# Tuning a nanobody against a penicillin-binding C-terminal domain protein

The target is a penicillin-binding C-terminal domain-containing protein from unclassified Elusimicrobiota, possibly just one domain of it. The binder is a 112-residue nanobody.

Target sequence: MARNKMKSTTTFEEREIPCHRLASVSIEYPRNGETITHPSYTVQISAIPEAIGVEISIDGGEWLACRESLGLWWYDWERYEPGEHRLLVRISKDGGIVETSTPRRFTVILPS

Starting nanobody: EVQLVESGGGLVQAGGSLRLSCVASGIIVSRHVMAWYRQPPGNERDWVATIAGDRIKYADSVKGRFTVSRDNAKNTLYLQMNSLEPEDTATYYCWDYGSEIWGQGTLVTVSS

This is the structural model for those sequences.
């Protein structure tokens, strides 16, 4: 949730400046540091409208296309191992431009 | 290892048509974001089109004349080029964003 602290624009978190700057691609779920306990999970990704495609890399694996639906991008992930995992997403735009997210980390705990 | 092999290039009169093929191995074409690029003689590679799942985006210069498709059973990406112009003369390359691999290219020459 991108909730600004408020109101008056006169005194800001001035030492910390990039406001209104949105990432071109962002993993919405899972949240950073989340614990997942189901045997499958759908990753939810937002991207700027200019994105032609979104790709995901799981644990440094190959870059795979995500599906677009309802103004968002999705990857249906199954058969993952318990433990810590890392996701990267990236977009492709007109002219072949590629932009990559920061890593998203989360933990999987599955019932034995 | 990933390998992309383009074919279908040749000499064609202005106004004519060609279909290029990009046969892939080492990846599943439908699971990757892929693109066509072209390199006119003496110039840099220019983006032509990108396919990501069911979305296809074209460069303005080819919109309405070129169509990207794929045949999943043959693991092949196609570029159908219609209404060819001399400015379309170039070596055409298939690109896989996921593995960052180019094909060897196929030359298209459009004579007036």
């Amino acid at each position: 949730m991108a909730r600004n602290k408020m109101k008056s624009t006169t005194t800001f978190e001035e030492r910390e400046i990039p406001c209104h700057r949105l990432a071109s691609v962002s993993i919405e779920y899972p949240r950073n540091g989340e614990t997942i306990t189901h045997p499958s999970y759908t990753v939810q990704i937002s991207a700027i409208p200019e994105a032609i495609g979104v790709e995901i890399s799981i644990d440094g694996g190959e870059w795979l296309a995500c599906r677009e639906s309802l103004g968002l991008w999705w990857y249906d992930w199954e058969r993952y191992e318990p433990g810590e995992h890392r996701l990267l997403v990236r977009i492709s735009k007109d002219g072949g431009i590629v932009e990559t997210s920061t890593p998203r980390r989360f933990t999987v705990i599955l019932p034995s | 290892e990933v390998q992309l092999v383009e074919s279908g290039g040749g000499l064609v009169q202005a106004g004519g048509s060609l279909r290029l093929s990009c046969v892939a191995s080492g990846i599943i074409v439908s699971r990757h974001v892929m693109a066509w690029y072209r390199q006119p003689p003496g110039n840099e590679r220019d983006w032509v089109a990108t396919i990501a799942g069911d979305r296809i985006k074209y460069a303005d210069s080819v919109k309405g004349r070129f169509t990207v498709s794929r045949d999943n059973a043959k693991n092949t990406l196609y570029l159908q080029m219609n209404s060819l112009e001399p400015e379309d003369t170039a070596t055409y390359y298939c690109w896989d964003y996921g593995s960052e691999i180019w094909g060897q290219g196929t030359l298209v020459t459009v004579s007036s």

The site spans several strands and nearby loops, where the target's nonpolar I52, L64 and A65 lie among charged E55, E68, R90 and D94. Numbering is sequential along each chain, and residues belong to the nanobody unless marked as the target's.

Nothing here is measured: every structure and outcome comes from prediction. Each candidate is compared with its parent, the best design so far.

## 1. R31V and T50L

R31, in CDR1, rests against target L64 and shares a backbone hydrogen bond with target A65. T50, in CDR2, touches target I52. Predicted binding trails the parent's. No reliable pose emerges, and either change could be responsible.

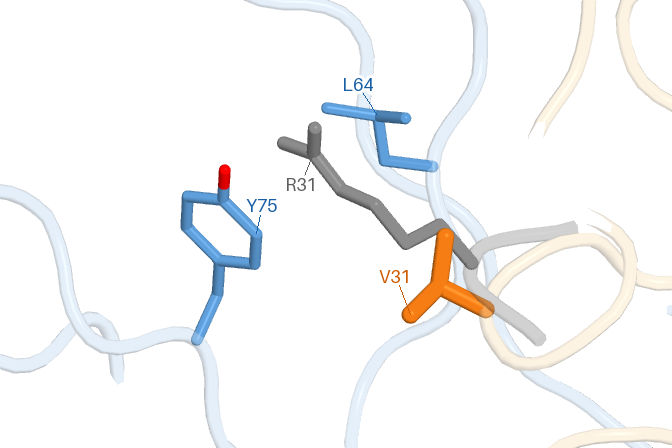
R31V overlaid on the parent's pose near target L64 and Y75, with the old side chain gray, the new one orange and target residues blue. Dashes in these pictures mark polar contacts in a single prediction; the discussion ignores those that don't recur across predictions.

## 2. R31D and E100K

Both charges flip: R31 beside target L64, and CDR3's E100, which forms a salt bridge with target R90. With these in place, the nanobody is expected to bind worse. Its placement is uncertain. Lysine might repel target R90, though neither change is isolated.

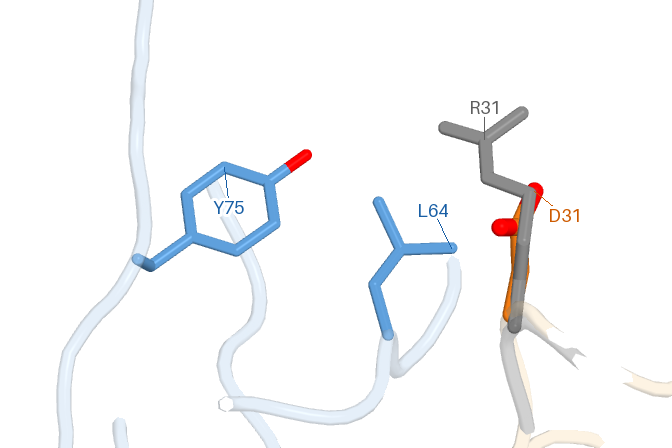
R31D beside target L64 and Y75.

## 3. G98L

G98, in CDR3, hydrogen-bonds to target E55 through its backbone. Swap in leucine and the predicted result is a weaker binder. It finds no dependable pose, perhaps because such a close backbone approach leaves no room for a side chain.

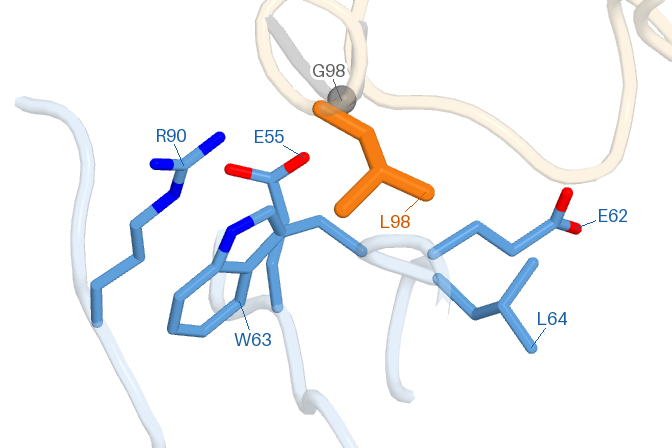
G98L overlaid near target E55, W63 and R90.

## 4. R31V

Valine alone now replaces the arginine lying against target L64. Modelled binding falls below the parent's, with no settled pose. Valine could in principle keep the backbone bond to target A65, so arginine's length or charge probably matters.

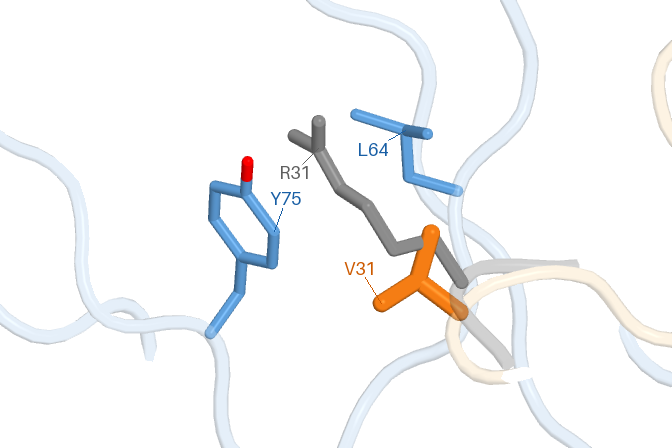
R31V overlaid near target L64 and Y75.

## 5. R55Y and E100Q

CDR2's R55 hydrogen-bonds to the backbone of target A51 and touches target E68 and W73, while E100 pairs with target R90. With both replaced, binding is predicted to be worse. The pose is unresolved, and the two lost charges cannot be separated here.

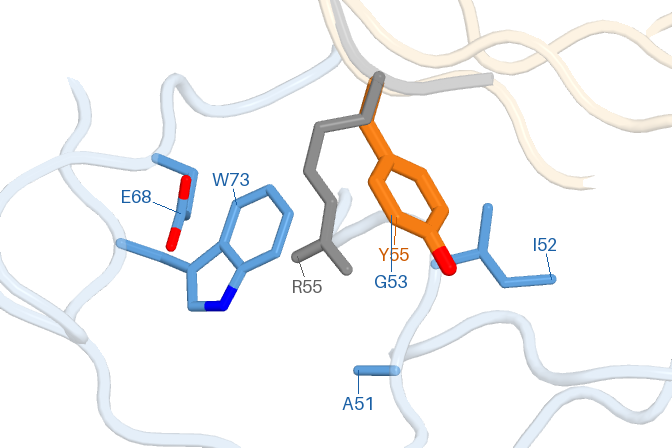
R55Y overlaid near target A51, E68 and W73.

## 6. K57Y

K57, in CDR2, lies against target I52 and forms a salt bridge with target D94. Tyrosine makes a weaker binder in the model. No clear pose appears; a bulky, neutral ring may be a poor substitute for a flexible, charged chain.

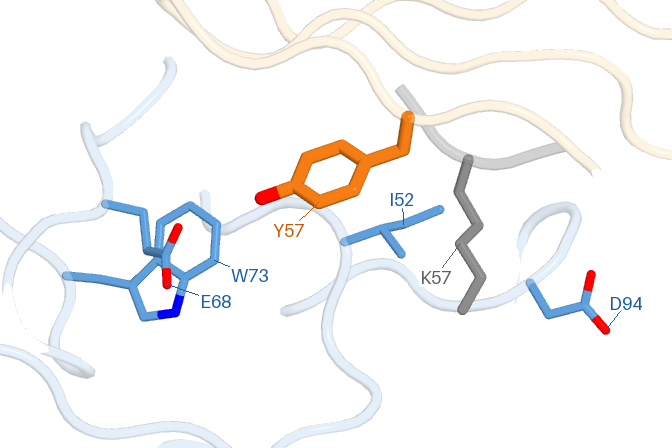
K57Y beside target I52, W73 and D94.

## 7. E100Q

This change alone removes E100's salt bridge with target R90. Predicted binding surpasses the parent's, making this the new parent.

Q100 only grazes target R90, which doesn't explain the gain, although exposed salt bridges often contribute little. The result also points to R55Y as the likely problem in candidate 5.

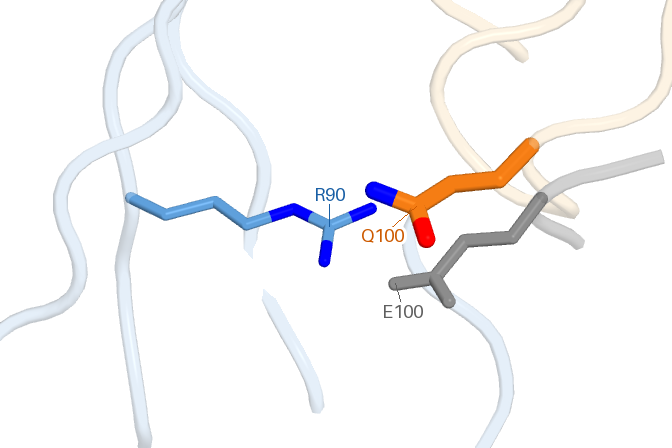
E100Q beside target R90.

## 8. Y97F

Y97, in CDR3, touches target S92 and G96, and its backbone hydrogen-bonds to target R90. With phenylalanine in place, the nanobody is expected to bind worse. Those contacts all survive, so they offer no explanation. The missing hydroxyl hints that polarity helps here.

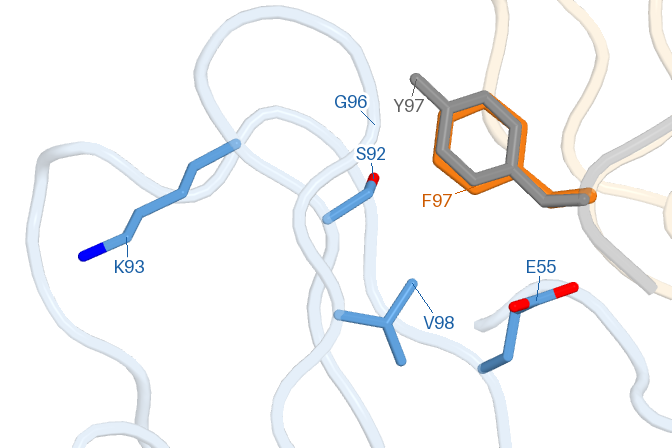
Y97F beside target E55, S92 and G96.

## 9. H32D and R55P

In this parent, CDR1's H32 hydrogen-bonds to target E62, and R55 forms a salt bridge with target E68. Swap in aspartate and proline and predicted binding is far weaker. The pose is uncertain. Aspartate may repel target E62, and proline cannot form the bridge.

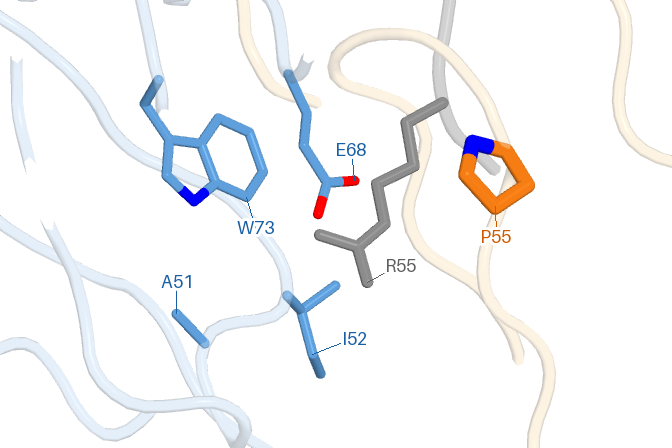
R55P overlaid near target A51, E68 and W73.

## 10. R55K and G98Y

R55 pairs with target E68, and G98's backbone bonds to target E55. Computed binding trails the parent's by a wide margin, without a trustworthy pose. Lysine keeps the charge, so crowding at 98 is the likelier cause, though unproven.

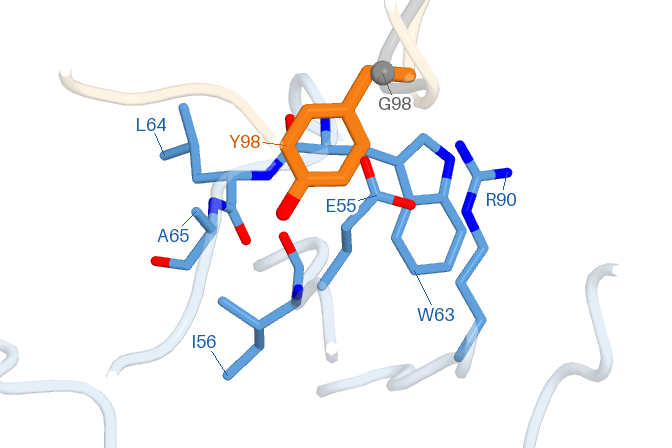
G98Y overlaid near target E55, W63 and R90.

## 11. R31I and K57N

R31 lies against target L64. K57 now touches target I52 and hydrogen-bonds to the backbone of target A51. With both changes, the nanobody is expected to bind far worse. No stable placement emerges; losing either long, positive side chain could contribute.

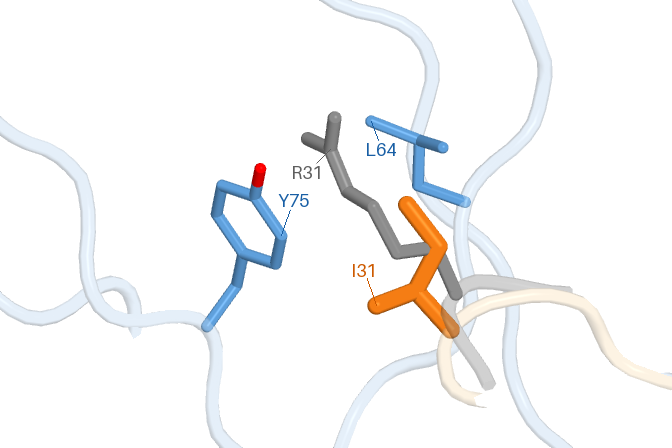
R31I overlaid near target L64 and Y75.

## 12. G98Y

Tyrosine alone replaces the glycine whose backbone bonds to target E55. The modelled result is a far weaker binder with no reliable pose. This change could account for candidate 10 by itself and, like leucine, suggests a lack of space.

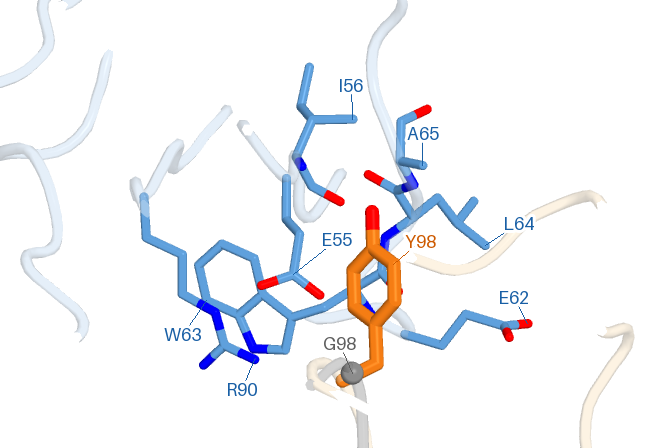
G98Y overlaid near target E55, W63 and R90.

## 13. T50D and Y97G

T50 touches target I52, while Y97 contacts target R90, S92 and G96. Predicted binding falls short of the parent's.

The nanobody docks differently. D50 forms a salt bridge with target R67, hydrogen-bonds to target S69 and touches target L70, while G97 has no consistent partner. The new contacts apparently don't repay the loss of the old arrangement.

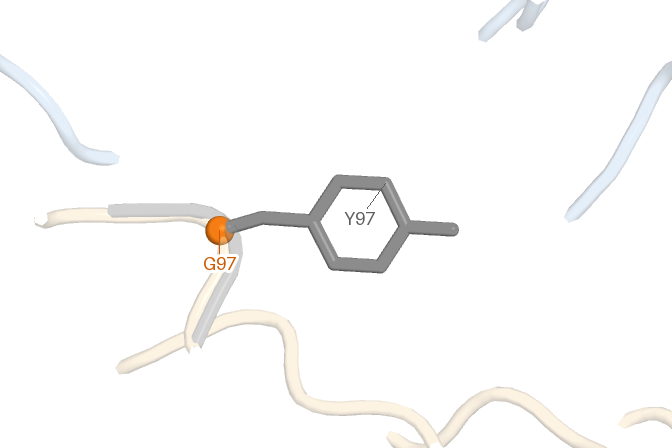
Y97G, with the parent overlaid on the candidate's pose and no target residue close enough to draw.

## 14. R31F and R55S

R31 contacts target L64 and A65, and R55 pairs with target E68. With both arginines replaced, binding is expected to be far worse. The pose is unresolved. Losing positive charge against a largely acidic patch may hurt, but neither change is isolated.

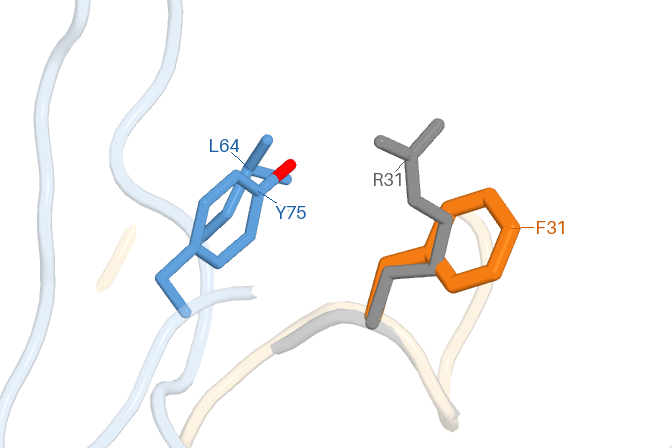
R31F overlaid near target L64 and Y75.

## 15. K57Y

This change returns on the E100Q parent, where K57 contacts target I52 and the backbone of target A51. Tyrosine again gives a weaker predicted binder.

Y57 still touches target I52, but the bond to target A51 disappears, as does one from Y37 to the backbone of target G96. The ring may nudge the whole interface.

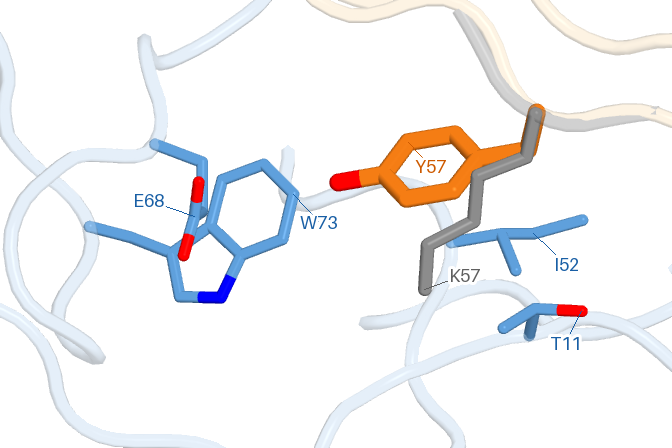
K57Y near target I52, E68 and W73, with the parent overlaid on the candidate's pose.

## 16. H32S

H32 hydrogen-bonds to target E62. With serine there, modelled binding lags far behind the parent's, and no convincing pose forms. Serine can hydrogen-bond too, but it may be too short to reach or to support the loop.

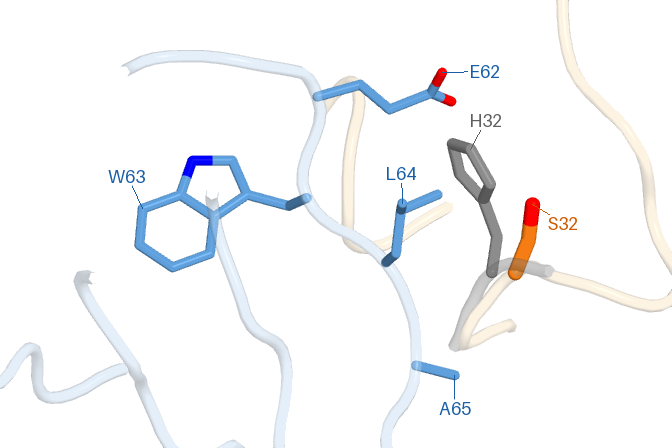
H32S overlaid near target E62, W63 and L64.

## 17. H32L and G98V

H32 bonds to target E62, and G98's backbone to target E55. With both changed, the nanobody is expected to bind far worse. Its placement is uncertain. Leucine's side chain cannot hydrogen-bond and valine adds bulk, so either could be responsible.

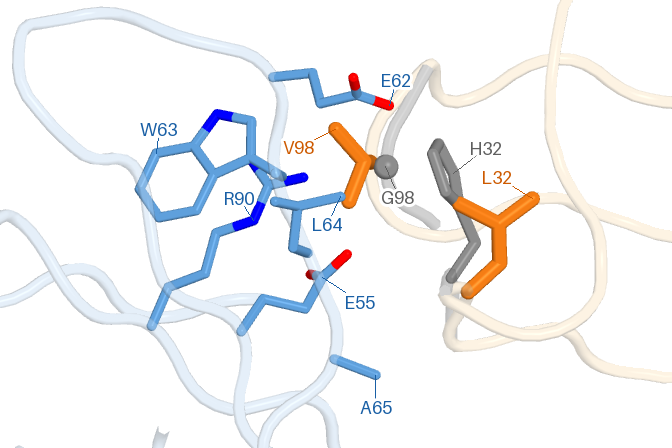
H32L and G98V overlaid near target E55, E62 and R90.

## 18. R31K and G53M

R31 contacts target L64 and A65, while CDR2's G53 only brushes target A65. Swap in lysine and methionine and the result is a stronger predicted binder, which becomes the parent.

K31 loses the contact with target L64 but keeps its charge and the backbone bond to target A65. M53 settles against target A65 and R67, plausibly filling empty space. Neither change can take sole credit.

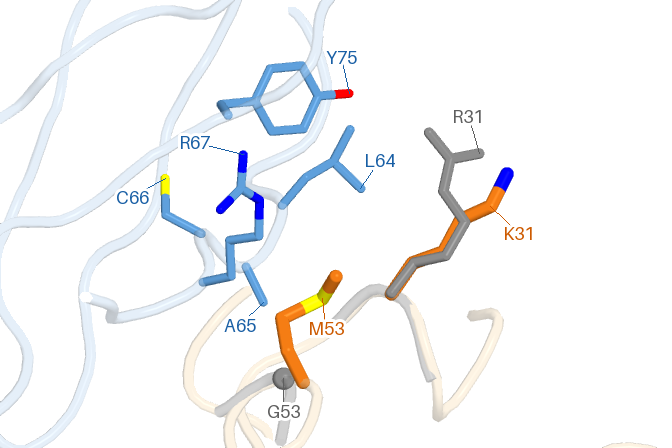
R31K and G53M beside target L64, A65 and R67.

## 19. Y97N

Y97 now touches target S92 and hydrogen-bonds to target K93's backbone, while its own backbone bonds to target R90. With asparagine, predicted binding exceeds the parent's, and the change is kept.

N97 retains the bond to target R90 and trades the other contacts for a hydrogen bond and close fit with target E55. Its small amide seems to supply a polar contact that phenylalanine and glycine cannot.

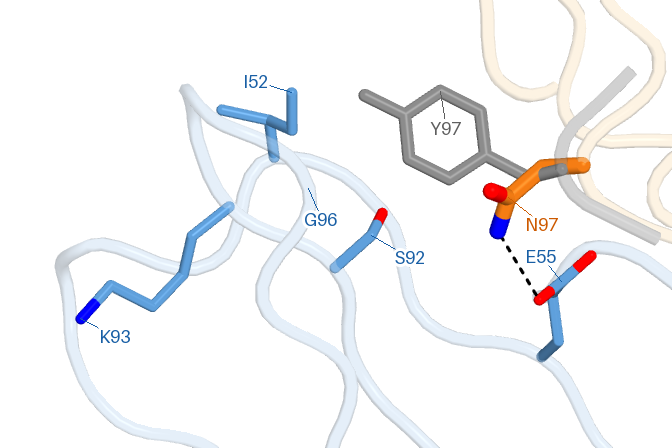
Y97N beside target E55, S92 and K93.

## The resulting design

The best design carries R31K, G53M, Y97N and E100Q. It is predicted to bind far better than the starting nanobody, with moderate confidence in the modelled interface.

Final sequence: EVQLVESGGGLVQAGGSLRLSCVASGIIVSKHVMAWYRQPPGNERDWVATIAMDRIKYADSVKGRFTVSRDNAKNTLYLQMNSLEPEDTATYYCWDNGSQIWGQGTLVTVSS

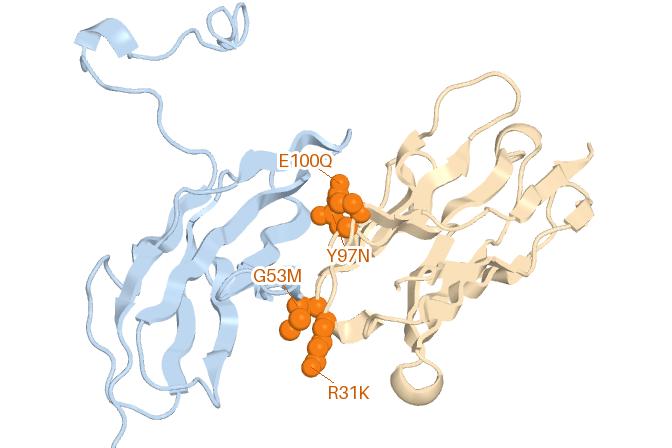
The final complex, with the target pale blue, the nanobody pale orange and the changed side chains as orange spheres.

## What this target wants

The predictions favor a CDR3 that approaches target E55 and R90 closely. That means glycine at 98, whose backbone bonds to both, a small polar asparagine at 97, and neutral glutamine over glutamate at 100.

In CDR1, they favor a long, positive side chain at 31 and histidine at 32, facing target E62. In CDR2, they favor arginine at 55 for target E68, lysine at 57 against target I52, and methionine at 53 against target A65 and R67. The support for positions 53 and 55 comes only from paired changes.

V33 touches target E55 and A65, and framework W47 touches target I52 and D94, but neither is varied. T50 also meets target I52 and is only changed alongside other residues.

The predictions argue against adding a side chain at 98, replacing H32, or putting valine at 31, tyrosine at 57 or phenylalanine at 97.